# Mutating a helical minibinder against a metal-sulfur cluster biosynthetic enzyme

The target is a metal-sulfur cluster biosynthetic enzyme, or possibly one domain of it. All structures and binding outcomes here are model predictions, with no assay behind them.

Target sequence: MITKEDVLKAIEDVKHPAIDLSLVELGIVKTVEVENNKVKIIFAFPFPNIPIADMLINSIKQPIIGLGAEYEDSIVMMTEEEKQRFLMLEQSAWKGM

Starting design: DRYSELARLFKGLKKEYPENADIFQQLITAAQDASAALSDGELFAEKLYNFRSIFGANIDIAQKLIKEYKAQ

The 72-residue binder meets the target mainly through helix 3. Its Y49 hydrogen-bonds to target H16 and sits among target F47, I50 and F86. Binder E42 and R52 form salt bridges with target K83 and E90, respectively, while N50, S53 and I54 lie against the target loop carrying P51 and I52. Binder L6, F51, F55 and Q63 surround the target's last residue, M97.

Each round mutates the working design, the best so far, and is compared with it.

## Helix 3 and the target's C-terminal end

Consider F to V at position 51 together with R to S at position 52. Predicted affinity is sharply lowered. Binder F51 rests on target M97, and R52 pairs with target E90 beside W94. The shorter side chains probably cannot reach these partners, and the model finds no reliable pose.

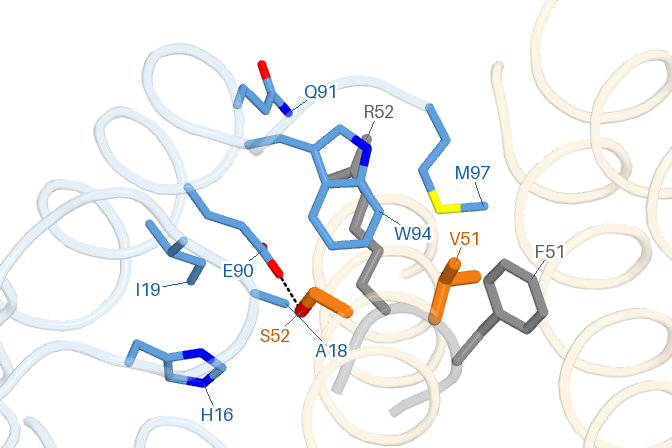
F to V at position 51 and R to S at position 52 near target E90, W94 and M97, with old side chains gray, new ones orange and target residues blue. These views use one predicted model apiece and draw its polar contacts as dashes; a bond that most other predictions lack is treated as absent in the text.

Binding strength with I to M at position 54 and Q to E at position 63 is computed to be lower than for the working design. Methionine keeps the contact with target P51, but E63 loses the hydrogen bond to the backbone of target M97, perhaps because glutamate has no side-chain donor. Binder A45 also leaves target L87. Either mutation could be responsible.

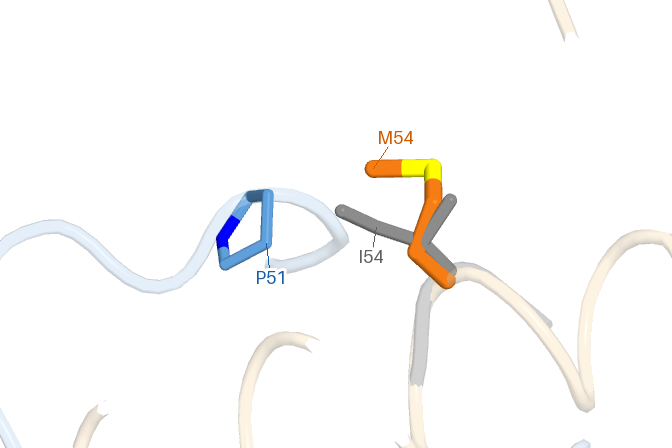
I to M at position 54, with target P51.

Modeling suggests that, upon F to L at position 55 and G to D at position 56, the binder loses much of its affinity. No dependable pose emerges. Leucine offers target M97 less surface, and aspartate puts a charge where glycine only grazes target P17 and A18; the two effects cannot be separated.

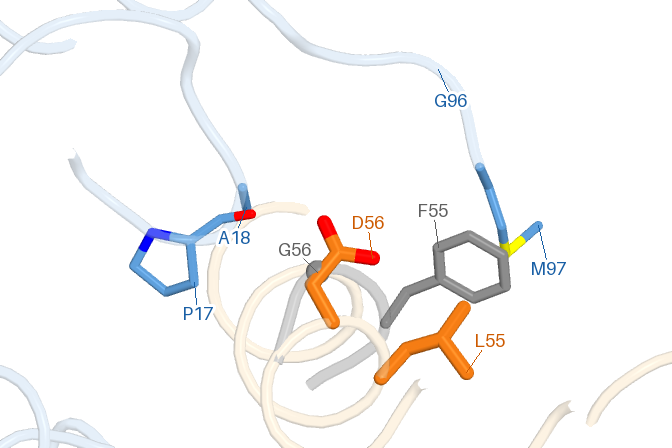
F to L at position 55 and G to D at position 56, near target P17, A18 and M97.

For R to E at position 52 alone, predicted binding deteriorates badly. The salt bridge with target E90 would become a meeting of two negative charges, a likely reason the model cannot place the binder. Losing this arginine may explain the first round too.

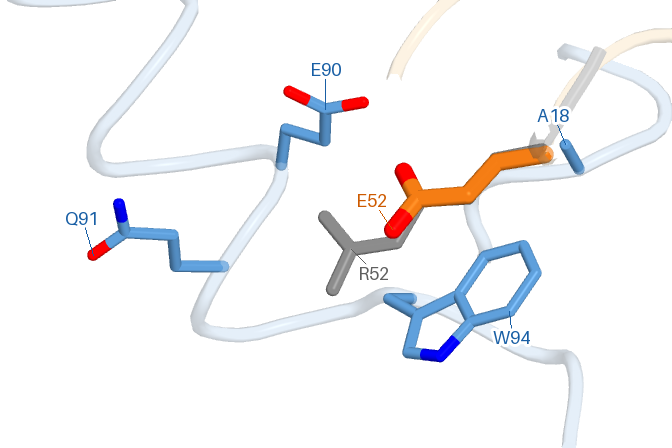
R to E at position 52, near target E90 and W94.

Consider S to N at position 53 with A to W at position 57. Modeled affinity is greatly lowered. The small originals fit against target I52 and M55, respectively. Either larger replacement may crowd that surface, and no convincing complex forms.

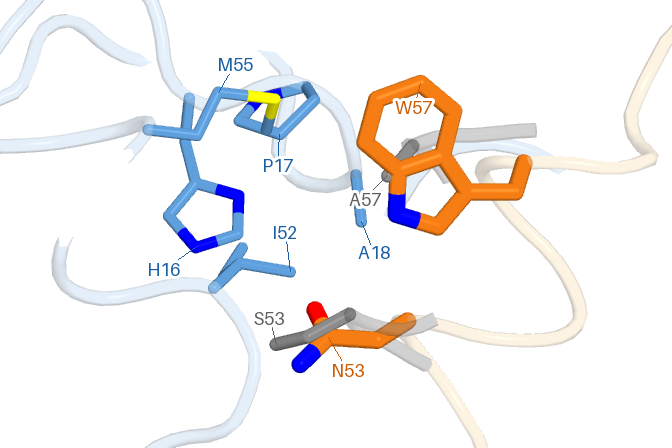
S to N at position 53 and A to W at position 57, near target I52 and M55.

Predicted binding strength with F to Y at position 10 and F to M at position 51 is about level with the working design. Residue 10 only brushes target M97 in either form, while M51 gives up steady contact with it. That contact seems dispensable, at least in this pairing. The starting design stays in place.

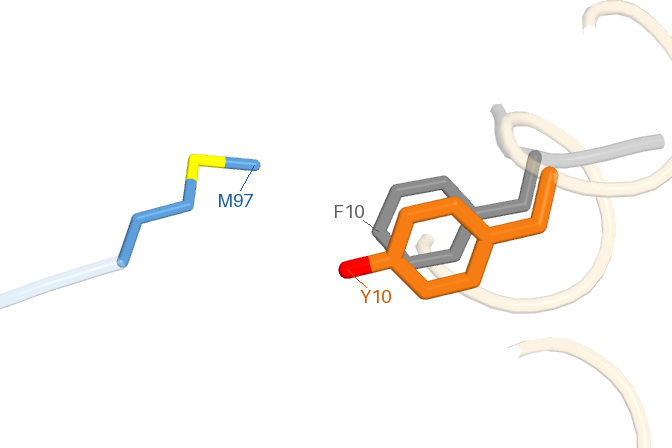
F to Y at position 10, with target M97.

## Around target H16, P17 and F47

Modeling suggests that Y to K at position 49 costs the binder a great deal of affinity. Tyrosine supplies a hydrogen bond to target H16 and a ring for the largely nonpolar pocket of target F47, I50 and F86. A flexible, charged lysine probably suits that pocket poorly, and its pose is uncertain.

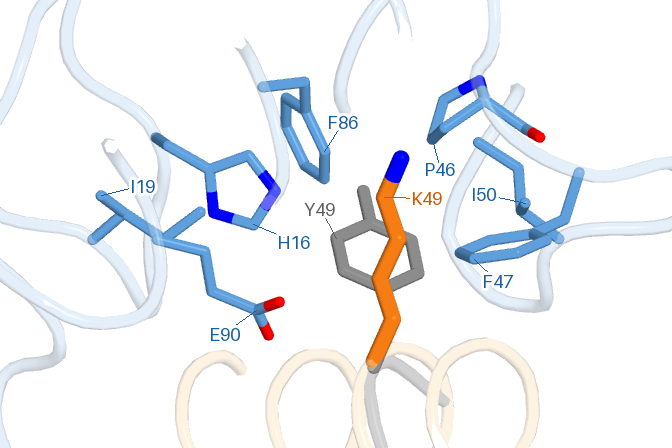
Y to K at position 49, laid onto the earlier design's pose, with target H16, F47, I50 and F86.

For L to R at position 48, predicted binding improves. Neither residue touches the target steadily, and binder A45 even loses its hold on target L87, so contacts do not explain the gain. Longer-range attraction to the acidic target is one possibility. R48 enters the working design.

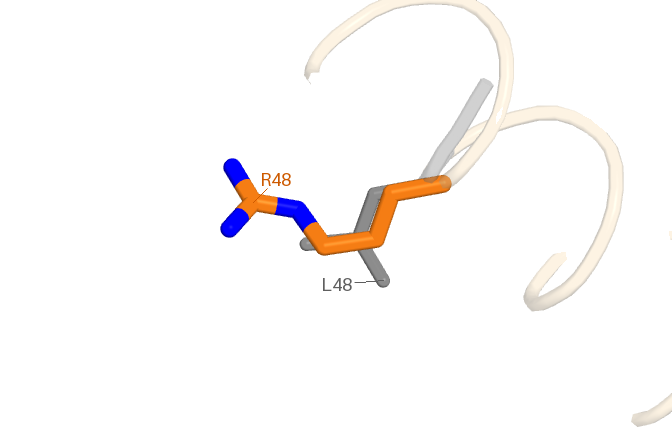
L to R at position 48, with no target residue close enough to draw.

Consider A to G at position 57. Computed affinity is steeply lowered. Alanine's methyl group lies against target M55, whereas glycine merely skims target P17. The loss probably reflects that missing packing, along with glycine's tendency to loosen a helix.

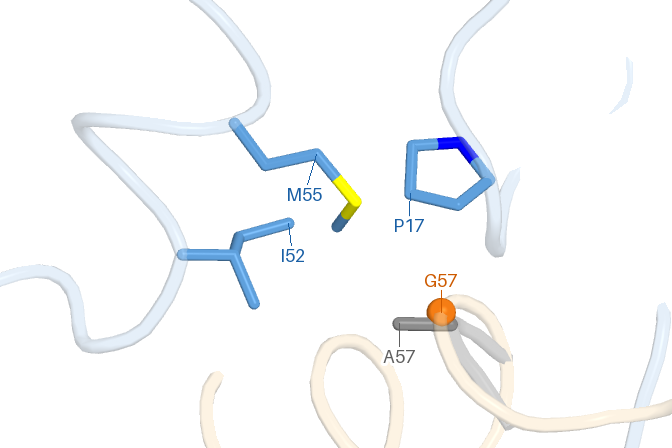
A to G at position 57, near target P17, I52 and M55.

Binding strength with A to S at position 45 and S to I at position 53 is predicted to be far below the working design's. Binder A45 now only grazes target F47, while S53 fits against target I52. The variant has no trustworthy pose. Crowding by isoleucine is plausible, but this round cannot isolate it.

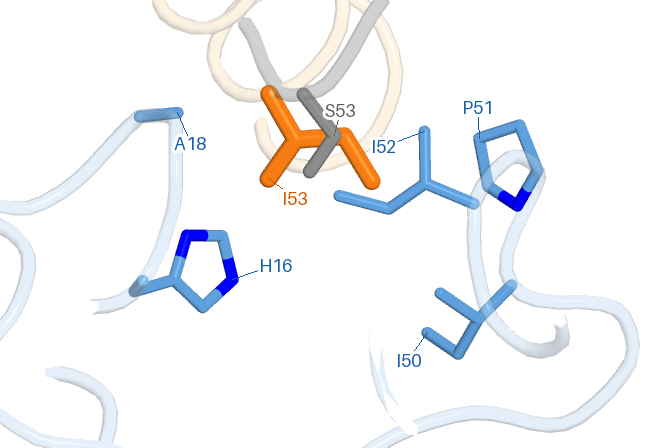
S to I at position 53, near target H16, P51 and I52.

Modeling suggests that, upon G to H at position 56, the binder roughly retains its affinity. Histidine reaches target P17, A18 and K95 and hydrogen-bonds to the K95 backbone. Binder R48 gains target W94, and R52 gains target M97 and a bond to the A18 backbone. These added contacts bring no clear benefit, so G56 stays.

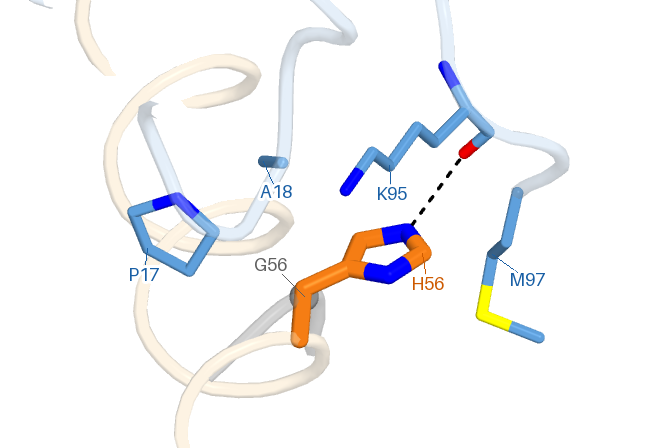
G to H at position 56, with target P17, A18 and K95.

For Y to M at position 49, computed binding deteriorates severely. Methionine still lies against target F47, I50 and F86 and also reaches E90, but all contact with target H16 disappears. Together with the lysine result, this suggests that the pocket needs tyrosine's ring, its hydroxyl or both.

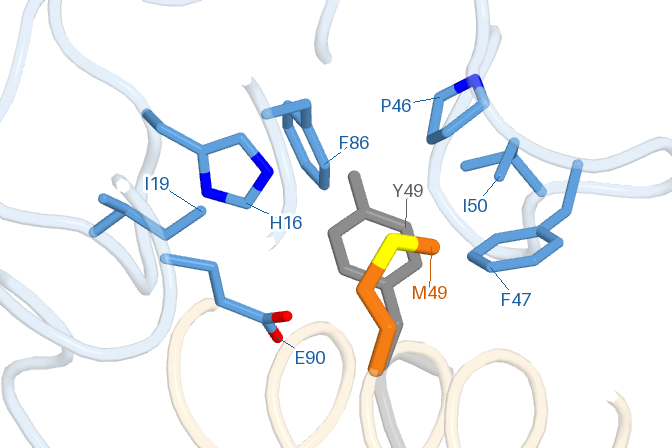
Y to M at position 49, among target H16, F47, I50, F86 and E90.

Consider A to G at position 45. Predicted affinity is markedly lowered. Both residues make only glancing contact with target F47, so the interface offers little explanation. Glycine may destabilize helix 3 one turn before binder Y49.

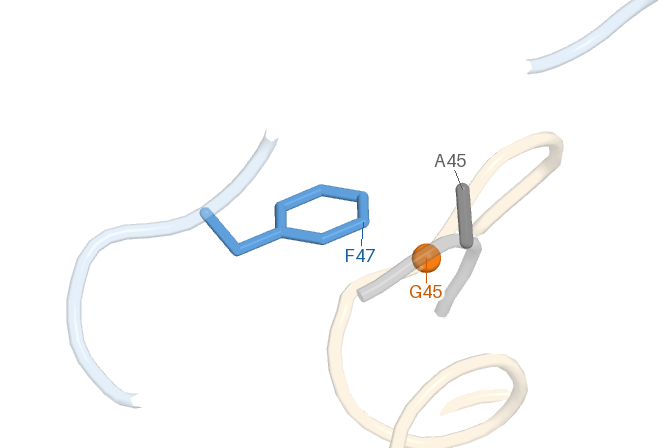
A to G at position 45, with target F47.

## Helices 1 and 2 and the face of helix 3

Binding strength with R to I at position 2 and S to A at position 35 is predicted to be far higher than for the working design. Binder R2, in helix 1, only brushes target M97, and neither new residue contacts the target steadily. Elsewhere, binder Y49 gains packing on target E90, and Q63 recovers its starting hydrogen bond to the target M97 backbone. The effect looks indirect, perhaps through alanine steadying helix 2, but neither mutation is tested alone. Both are carried forward.

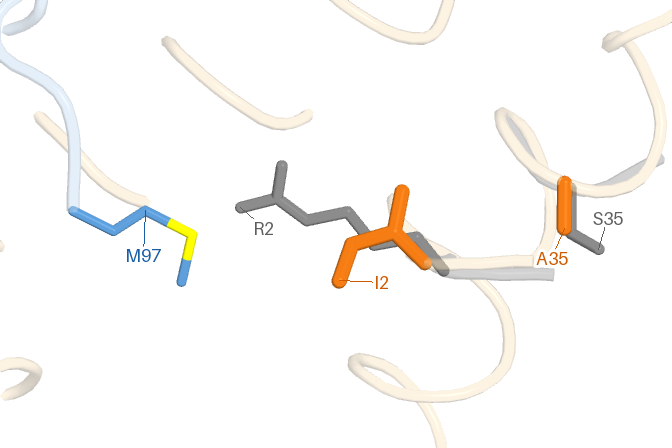
R to I at position 2 and S to A at position 35, with target M97.

Modeling suggests that, upon I to V at position 28 and S to G at position 53, the binder loses affinity. Residue 28, in helix 2, has no steady target contact either way. Glycine trades serine's packing on target I52 for faint touches with target P17, A18 and I52. The Y49 and Q63 contacts just gained also vanish, possibly because either mutation loosens the binder.

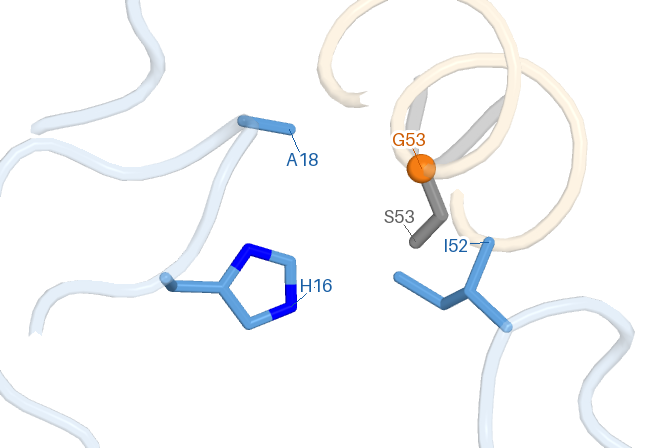
S to G at position 53, near target H16, A18 and I52.

For S to I at position 53 alone, modeled binding deteriorates drastically, again without a reliable pose. The space beside target I52 seems too tight for a branched side chain, which could also account for the earlier result with S45.

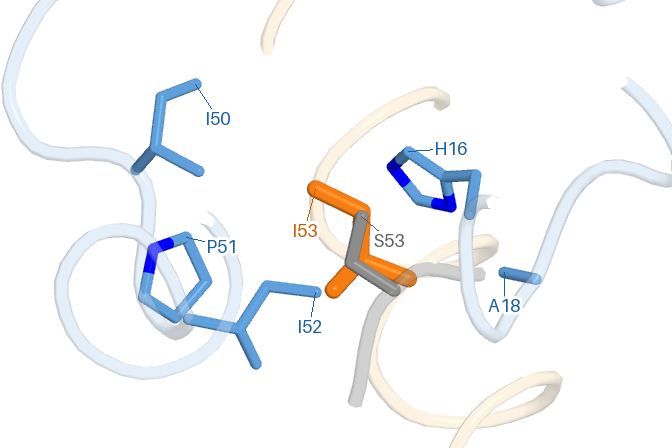
S to I at position 53, near target H16, I50, P51 and I52.

Consider R to Y at position 52. Predicted affinity is heavily lowered. Tyrosine lies against target W94 and M97 but cannot form the salt bridge with target E90. Binder R48 takes over that pairing and A57 gains target P17, while Y49 loses target E90 and Q63 loses its backbone bond. A salt bridge from another position apparently does not substitute.

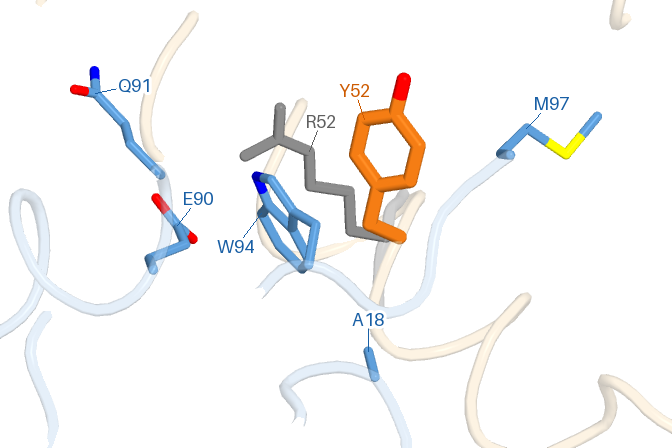
R to Y at position 52, near target E90, W94 and M97.

Computed binding strength with G to Y at position 56 and Q to L at position 63 is far below the working design's. Tyrosine makes the same contacts histidine did, and binder R48 and R52 again find extra partners. However, leucine cannot hydrogen-bond to the target M97 backbone, binder L6 and F51 also leave M97, and Y49 leaves target E90. Disruption around M97 is a plausible cause, through either mutation.

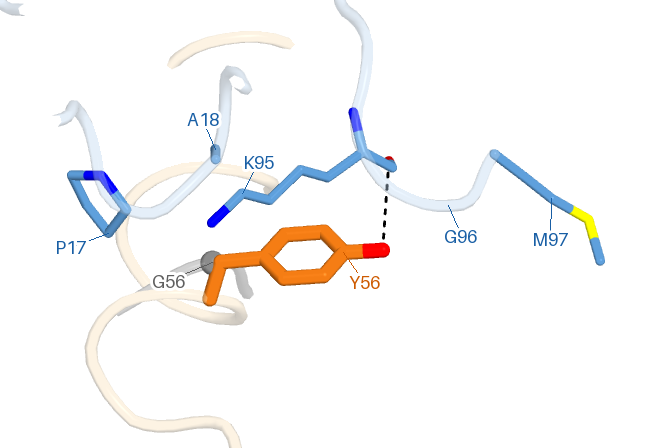
G to Y at position 56, with target P17, A18, K95 and M97.

Modeling suggests that, upon A to L at position 45 and R to Y at position 52, the binder loses much of its affinity. Residue 45 moves from target L87, a contact the working design has regained, to target F47. Y52 again leaves target E90 to binder R48, with the same losses at Y49 and Q63. Tyrosine alone already causes a large predicted drop, so leucine's own effect is unclear.

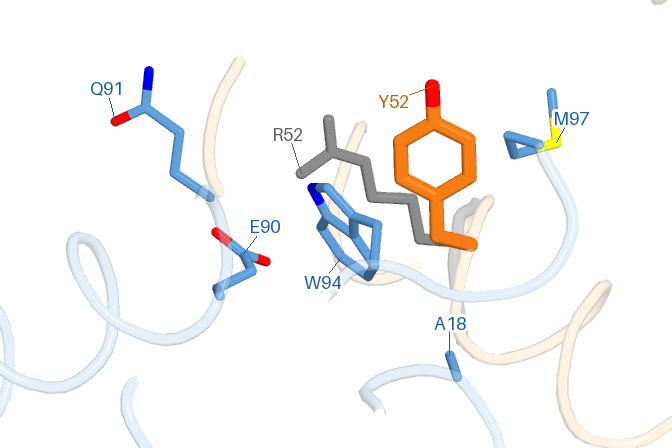
R to Y at position 52, with target E90, Q91, W94 and M97.

## What this target wants from a binder

The best design carries R to I at position 2, S to A at position 35 and L to R at position 48. It is predicted to bind far better than the start, with a confidently modeled interface.

Final design: DIYSELARLFKGLKKEYPENADIFQQLITAAQDAAAALSDGELFAEKRYNFRSIFGANIDIAQKLIKEYKAQ

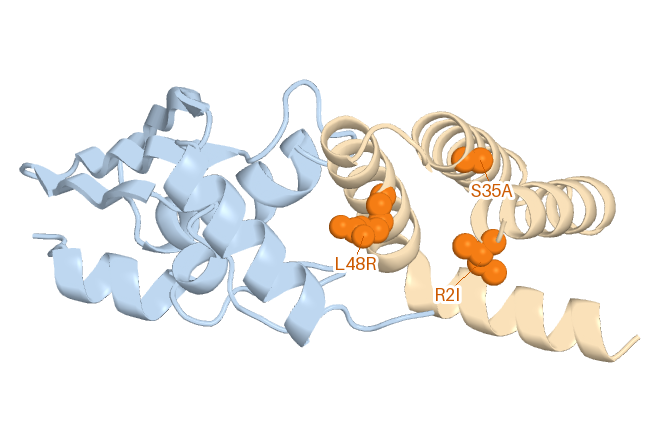
The whole final complex, with the target pale blue, the binder pale orange and side chains that differ from the start as orange spheres.

The predictions favor two anchors on helix 3: tyrosine at 49, bonded to target H16 among F47, I50 and F86, and arginine at 52, paired with target E90 beside W94. They favor small side chains nearby, with alanine at 45 by target L87, serine at 53 by I52 and alanine at 57 by M55. Keeping binder F55 and Q63 against target M97 also looks sensible, although neither is changed alone.

They disfavor replacing either anchor, putting glycine at 45 or 57, and putting isoleucine at 53. Extra contacts from position 56 bring no predicted gain. The predicted improvements come from positions without steady target contact, so the favored approach is to preserve the binding face and vary the residues around it.